An antibody Fv against bacterial holo-[acyl-carrier-protein] synthase

A tyrosine stood out from a helix of the target, a bacterial holo-[acyl-carrier-protein] synthase, amid arginines and phenylalanines. This mix of positive charge and aromatic surface was the site for a designed antibody Fv. All structures and binding outcomes described here were computed, and none was checked by experiment.

Target sequence: MIVGLGIDVARVDRIEDYLNRFGDRFIARVCTESEQREAARYSHTKSKANHLAGRIAAKEAASKALGTGFSGGVSWKDFEIVRQAGGCPLLRATGVAAQKMSQRGVSNVVLSISHDGGIAAAVVVFEGE

Starting design: VH: DVQLQESGPSLVKPSQTLSLTCSVTGDSISSKKWSWIRKFPGNRLEYMGYVDSSGSIYYNPSLKSRISITRDTSKNQYYLDLNSVTTEDTATYYCANENMEYWGQGTLVTVSA VL: DIVLTQSPATLSVTPGNSVSLSCRASQSVQFDLHWYQQKSHESPRLLIKYAGFLNSGIPSRFSGSGSGTDFTLSINSVETEDFGMYFCQQSFSSHYTFGGGTKLEIK

Computed backbone of the complex, before any changes:
């Protein structure tokens, strides 16, 4: 049963601008330590921005699927995007986000990320039961 | 440290042109964006526009037919002209730097017959 | 125009308590949302830039969070100097807009 759904888009050029302004401080604000290490593997700001735009859209979509946004103790670092073998992204949750997901009966999370035309889009579905 | 200061008349009659000067010290106006903002009675803030490092301008669409922003890089000053004012243009006018980190102290301009 | 809606309009708080101020945008502004404080007879003071970066010289009891359409300014352990008006402002479009403000006052 679907118990939550979120969609979000992020513009790569805006993420690139944040990277130009704040560098690693921006990444550290929105990314877990594991995600920061993954982002550091991109040597060019444009490709790093493209990668991060997908991750940001995914976390925004997750916060919408939860119905909280980033409020009530839910933080950016409560969500982690993990790349599985074969390149499929997986969303993990910890902290307050995980507690609220458990309270809603979330047992599975489905994530899809797509890029085109300088935009990253992400969809997150929470399934229960 | 960047400092900005507004100067100009505090009283302007309806239908006249409101003209203000922003004097900048501690930075060059030739290299960045420089803004005008106003605050109406009742605490509503309105962004009016900017002039940038190339001399290009942006104007708030609601003001586009009446507003002019210009600069004199040799004096390190930029200017606001607002034509055909009405009492609804009564506000405190501020100048501010590109990121609106530094603001002038503000100057109250009253439009009254 | 991108409309920024701030709530509550007025917030009464006892010094020492913590508060959160809300700003909601009519469309996504990503991280291009900034917070200002304005006390009586003073110019606006930039507190938080790009949703969550503390401006130089601003006390660490101020913090910002959010992205897209929903943003929060938090003040941990409000001090008497913090009372005044708080505005959000977006720079996502060249047509910058401001929220209507939240008045923070002593309870």
């Amino acid at each position: 049963m679907i118990v939550g759904l979120g969609i979000d888009v992020a513009r790569v050029d805006r993420i690139e601008d944040y990277l130009n302004r704040f560098g690693d401080r921006f990444i550290a604000r929105v990314c877990t330590e594991s995600e920061q290490r993954e982002a550091a593997r991109y040597s060019h700001t444009k490709s790093k921005a493209n990668h991060l735009a997908g991750r940001i859209a995914a976390k925004e979509a997750a916060s919408k699927a939860l119905g909280t946004g980033f409020s009530g103790g839910v933080s950016w670092k409560d969500f982690e995007i993990v790349r599985q073998a074969g390149g499929c992204p997986l969303l993990r949750a910890t902290g307050v986000a995980a507690q609220k997901m458990s309270q809603r009966g979330v047992s599975n999370v489905v994530l899809s990320i797509s890029h085109d035309g300088g935009i990253a889009a992400a969809v997150v579905v929470f399934e229960g039961e | 440290d960047v400092q900005l200061q507004e100067s100009g008349p505090s009283l302007v009659k309806p239908s006249q042109t409101l003209s203000l000067t922003c004097s900048v010290t501690g930075d060059s106006i030739s290299s960045k964006k420089w803004s005008w903002i106003r605050k109406f009675p009742g605490n509503r803030l309105e962004y009016m526009g900017y002039v940038d490092s190339s001399g290009s301008i942006y104007y708030n669409p609601s003001l586009k037919s009446r507003i002019s922003i210009t600069r004199d890089t040799s004096k390190n000053q930029y200017y606001l002209d607002l034509n055909s004012v009405t009492t609804e243009d009564t506000a405190t006018y501020y100048c501010a730097n590109e990121n609106m980190e530094y603001w002038g102290q503000g100057t109250l301009v009253t439009v009254s017959a | 125009d991108i409309v920024l809606t701030q709530s509550p309009a007025t917030l009464s708080v006892t010094p020492g308590n913590s508060v959160s101020l809300s700003c909601r945008a009519s469309q996504s502004v990503q991280f291009d949302l900034h917070w200002y404080q304005q006390k009586s007879h003073e110019s606006p003071r930039l507190l938080i830039k790009y949703a969550g970066f503390l401006n130089s010289g601003i006390p660490s009891r101020f913090s910002g969070s959010g992205s897209g359409t929903d943003f929060t300014l938090s003040i941990n352990s409000v001090e008497t100097e913090d009372f005044g008006m708080y505005f959000c402002q977006q720079s996502f479009s060249s047509h910058y807009t401001f929220g209507g403000g939240t008045k923070l006052e002593i309870k």

Binder residues carry H: or L: for the heavy or light chain, and target residues have no prefix. Numbering is sequential along each chain and follows no antibody scheme.

The starting model bound through its light chain. The central tyrosine, Tyr18, lay against L:Phe31, L:Asp32 and L:Tyr50, while L:Asp32 also formed a salt bridge with Arg14. L:Gln30 and L:Phe92 covered Arg11 and Arg14, and L:Phe53 rested among Phe22, Arg25, Phe26 and Arg29. Each mutant was made from the working design, the best up to that point, and compared with it.

H:N99D replaced an asparagine in CDR-H3 that only grazed Arg21. Predicted binding was improved, and the mutant became the working design. The aspartate formed a salt bridge with Arg21, probably the source of the gain, since it added a complementary charge with almost no change of shape. Elsewhere, L:Asp70 met Ser71, and the backbone of L:Phe31 lost a hydrogen bond to Tyr18.

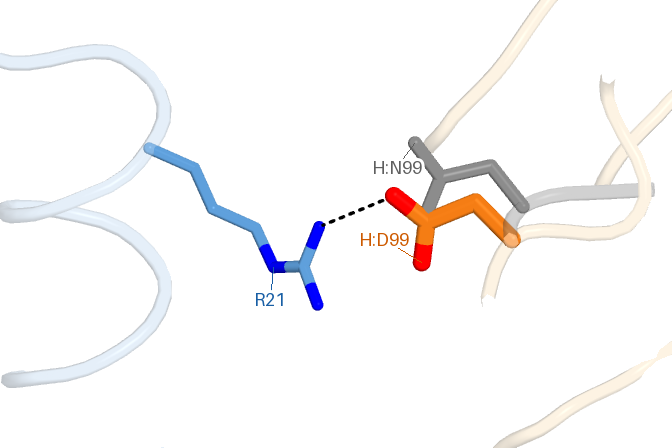
H:N99D beside Arg21, with the old side chain in gray, the new one in orange and target residues in blue. Dashes in these pictures mark polar contacts in a single prediction; the discussion ignores those that don't recur across predictions.

L:F53L put leucine in place of a CDR-L2 ring that now touched Phe22, Arg25 and Arg29. The replacement was predicted to be severely damaging and was discarded. The mutant could not be placed reliably on the target, leaving no new contacts to inspect. Leucine is hydrophobic too, but it may have lacked the flat face needed between an aromatic ring and arginine side chains.

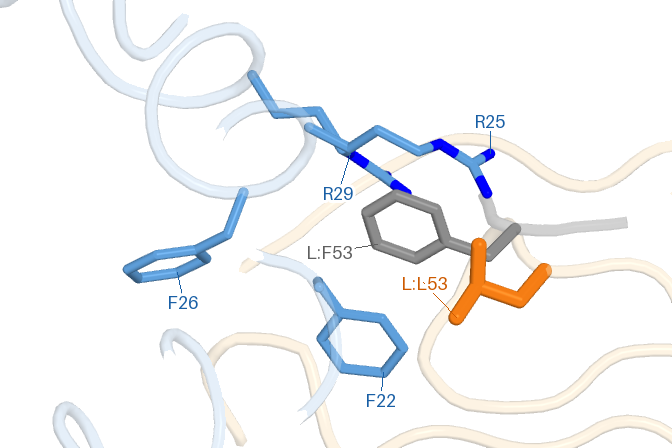
L:F53L with Phe22, Arg25, Phe26 and Arg29.

In CDR-L1, L:F31A shortened a side chain that lay against Tyr18, Phe26, Val30 and Trp76. Predicted binding was greatly reduced, so the phenylalanine stayed. No dependable binding orientation emerged. A methyl group was presumably too small to occupy this hydrophobic recess.

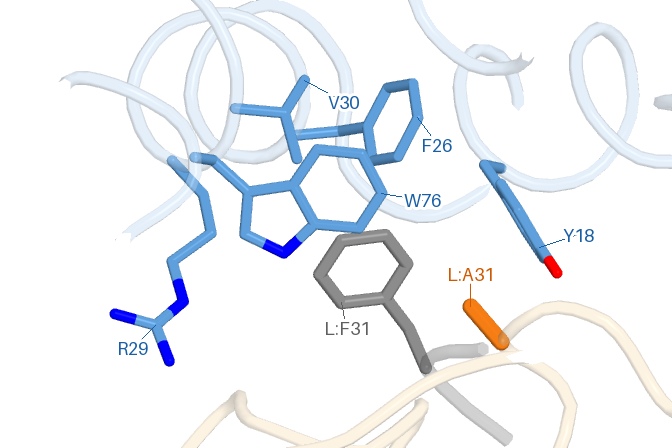
L:F31A with Tyr18, Phe26, Arg29, Val30 and Trp76.

L:Y50L exchanged a CDR-L2 tyrosine that contacted Tyr18, Arg21 and Phe22 and was hydrogen-bonded to Arg21. This was expected to hurt badly and was not adopted. The modelled complex became uncertain. Leucine offers neither an aromatic ring nor a hydroxyl, and either loss could have been responsible.

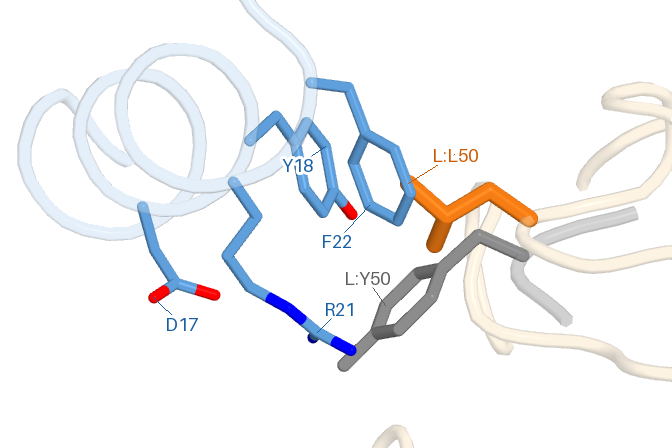
L:Y50L with Asp17, Tyr18, Arg21 and Phe22.

Next door, L:A51P replaced an alanine that made only glancing contact with Arg29. Predicted binding fell sharply, and alanine was retained. The mutant had no trustworthy placement, a result that so small a contact did not explain. Proline restricts the backbone and removes its amide hydrogen, so it may have distorted the loop carrying L:Tyr50 and L:Phe53.

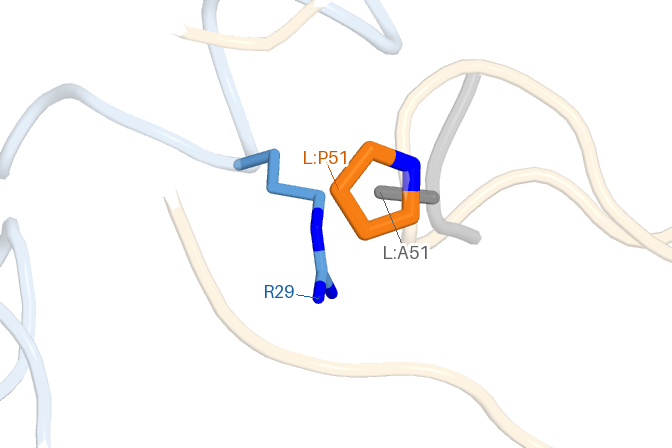
L:A51P beside Arg29.

L:F53N introduced a small polar amide where the phenyl ring met Phe22, Arg25 and Arg29. The prediction was strongly unfavorable, and the working design stood. Again the binding geometry was unresolved. Any hydrogen bonds that asparagine could offer the arginines apparently did not make up for the ring.

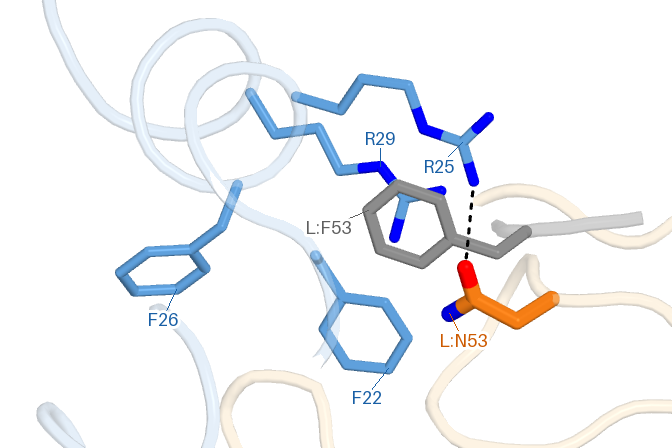
L:F53N with Phe22, Arg25, Phe26 and Arg29.

L:S28G removed a CDR-L1 side chain that brushed Glu60. Predicted binding was essentially unchanged, and the replacement was not carried forward. Glycine made no persistent contact with the target. Elsewhere, L:Phe53 touched Phe26, the backbone of L:Gly64 formed a hydrogen bond with Arg29, and L:Asp70 left Ser71. The serine seemed to contribute little from its place at the rim.

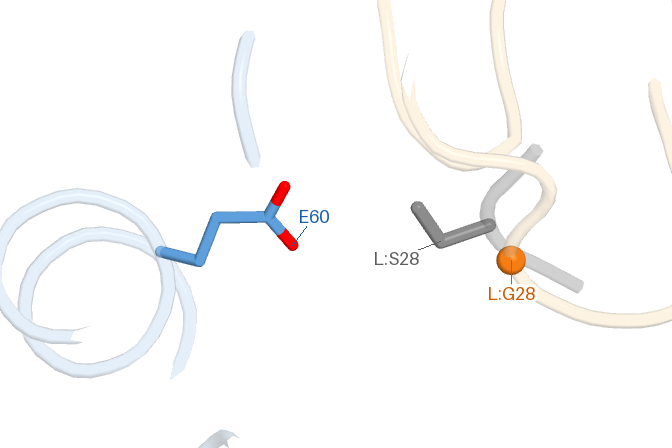
L:S28G beside Glu60.

L:Y50D placed a carboxylate where tyrosine had lain against Tyr18, Arg21 and Phe22 and hydrogen-bonded to the arginine. It was predicted to be highly damaging and was dropped. No credible arrangement of the complex was found. Although aspartate could in principle pair with Arg21, it is short and, like leucine, probably could not reproduce the tyrosine's contact with the aromatic neighbors.

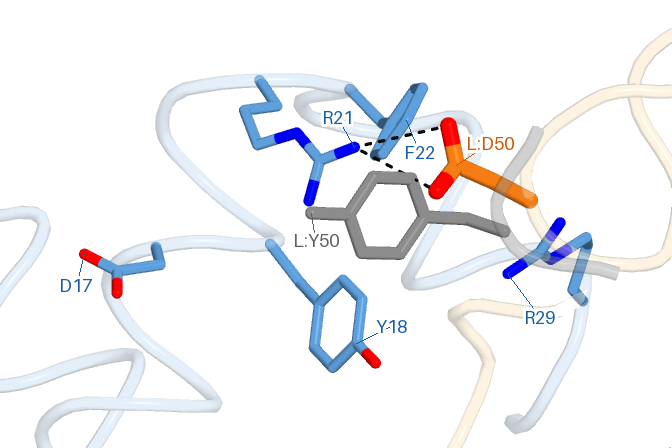
L:Y50D with Asp17, Tyr18, Arg21, Phe22 and Arg29.

L:F53E brought a negative charge to the position bordered by Phe22, Arg25 and Arg29. Predicted binding was much reduced, and phenylalanine was kept. The mutant's position on the target was in doubt. Nearby arginines evidently did not suffice to make this a site for an acid, perhaps because much of the surface they presented was their flat faces and hydrocarbon stems.

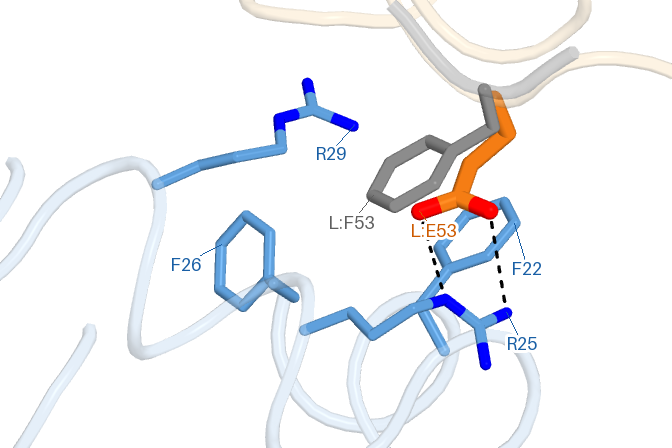
L:F53E with Phe22, Arg25, Phe26 and Arg29.

H:D99E lengthened by a methylene the side chain that formed the salt bridge with Arg21. The replacement was expected to hurt, so aspartate remained. Glutamate made the same salt bridge, and the contacts alone did not account for the difference. The longer, more flexible chain may have paired with poorer geometry.

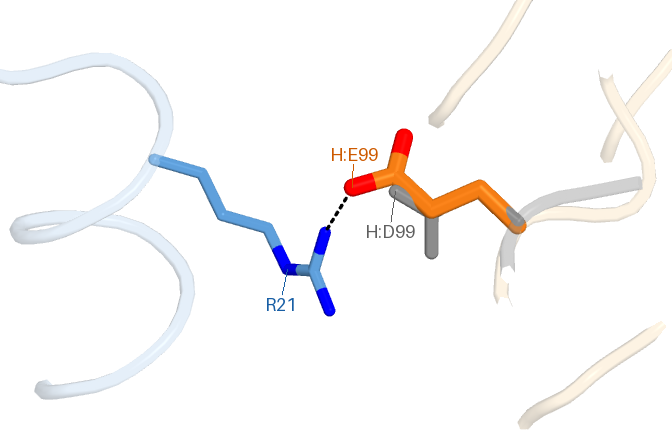
H:D99E beside Arg21.

L:F31L substituted a branched aliphatic group for the ring contacting Tyr18, Phe26, Val30 and Trp76. It was predicted to be advantageous, and this mutant became the working design. Leucine kept Tyr18 and Phe26, gave up Val30 and Trp76, and restored the backbone hydrogen bond to Tyr18. Its neighbor L:Gln30 settled against Ala10 and Arg14 and hydrogen-bonded to the backbone of Arg11. Hydrogen bonds from L:Ser67 to Trp76 and from the L:Phe92 backbone to Arg14 were lost, as was the contact of L:Asp70 with Ser71. Taken with the alanine mutant, this suggested that the recess needed hydrophobic bulk, and that leucine supplied enough while letting the loop sit better.

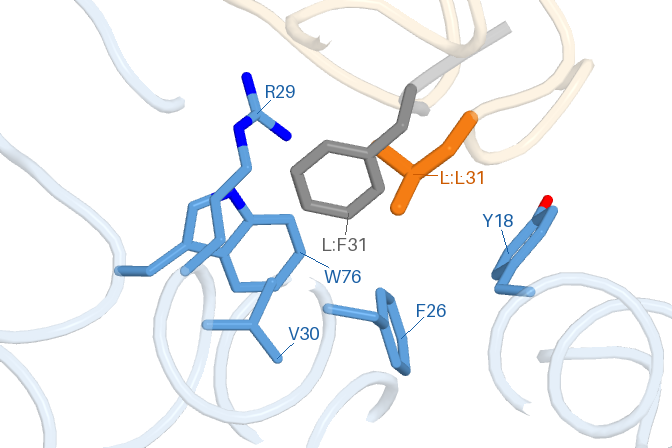
L:F31L with Tyr18, Phe26, Arg29, Val30 and Trp76.

L:F53L was then made in this new background, where the ring touched Phe26 as well as Phe22, Arg25 and Arg29. Predicted binding was again greatly reduced, and the mutant was set aside. It gave no reliable complex, implying that the changes around CDR-L1 had not relieved the dependence on this phenylalanine.

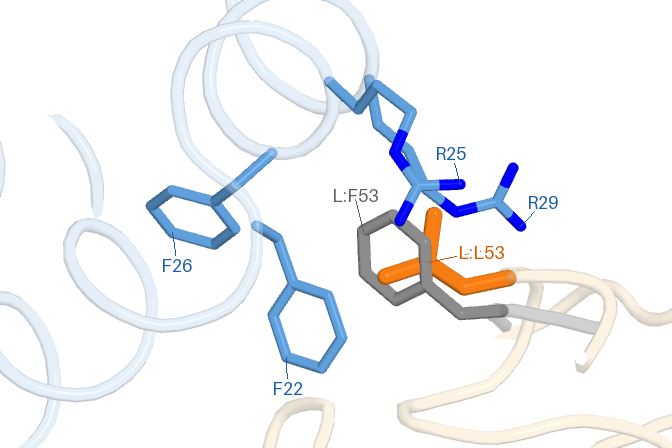
L:F53L in the L:Leu31 background, with Phe22, Arg25, Phe26 and Arg29.

L:F53W enlarged the ring lying among Phe22, Arg25, Phe26 and Arg29. This was expected to hurt severely and was not kept. A convincing placement was once more lacking. Aromatic character alone was thus insufficient, and with leucine, asparagine and glutamate also disfavored, the site appeared to select the size and shape of a phenyl group.

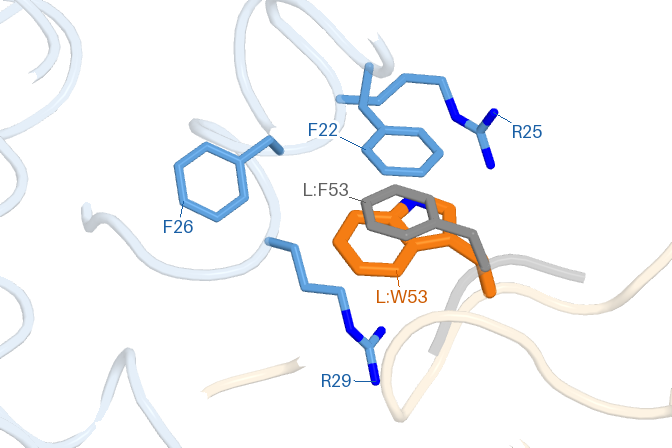
L:F53W with Phe22, Arg25, Phe26 and Arg29.

In CDR-L3, L:F92Y added a hydroxyl to the ring resting on Arg11 and Arg14. Predicted binding improved, and tyrosine entered the working design. It touched the same arginines and showed no new hydrogen bond, so the contacts left the gain unexplained. A more polar ring may simply have suited this charged patch.

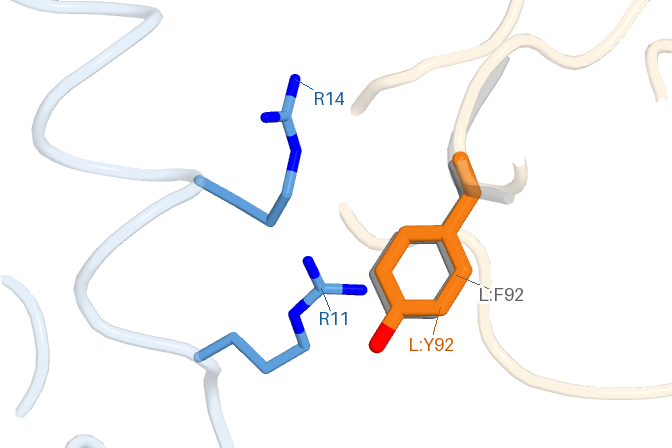
L:F92Y with Arg11 and Arg14.

L:G52L added a side chain at a CDR-L2 glycine that scarcely reached Arg29. The replacement was expected to help and was carried forward. Leucine lay against Arg29, probably filling unused space along the arginine's side chain.

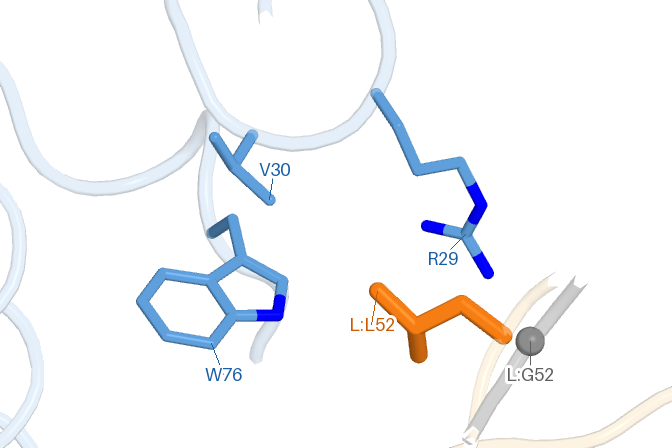
L:G52L with Arg29, Val30 and Trp76.

That mutant was the best design overall, combining H:N99D, L:F31L, L:F92Y and L:G52L. Its predicted binding was greatly improved over the start, and its interface was modelled with confidence.

Final design: VH: DVQLQESGPSLVKPSQTLSLTCSVTGDSISSKKWSWIRKFPGNRLEYMGYVDSSGSIYYNPSLKSRISITRDTSKNQYYLDLNSVTTEDTATYYCANEDMEYWGQGTLVTVSA VL: DIVLTQSPATLSVTPGNSVSLSCRASQSVQLDLHWYQQKSHESPRLLIKYALFLNSGIPSRFSGSGSGTDFTLSINSVETEDFGMYFCQQSYSSHYTFGGGTKLEIK

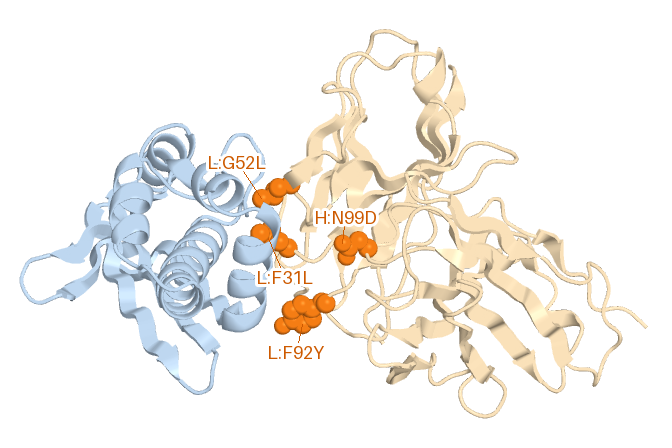
The whole final complex, with the target in pale blue, the binder in pale orange and side chains that differ from the start as orange spheres.

The predictions favored a binder that covered the helical surface around Tyr18 with closely fitted nonpolar and aromatic groups. That meant tyrosine at L:50 against Tyr18, Arg21 and Phe22, phenylalanine at L:53 among Phe22, Arg25, Phe26 and Arg29, and a medium-sized hydrophobe, leucine, at L:31 against Tyr18 and Phe26. The flanking arginines were best served by a short acid at H:99 for Arg21, tyrosine at L:92 for Arg11 and Arg14, and leucine at L:52 for Arg29. L:Gln30 and L:Asp32 supplied polar contacts in the final model, though neither was varied, while L:28 tolerated the loss of its side chain. The predictions argued against alanine at L:31, proline at L:51, a longer acid at H:99 and every replacement tried at L:50 and L:53. Despite the many arginines, added negative charge was favored only where it did not displace a well-fitted ring.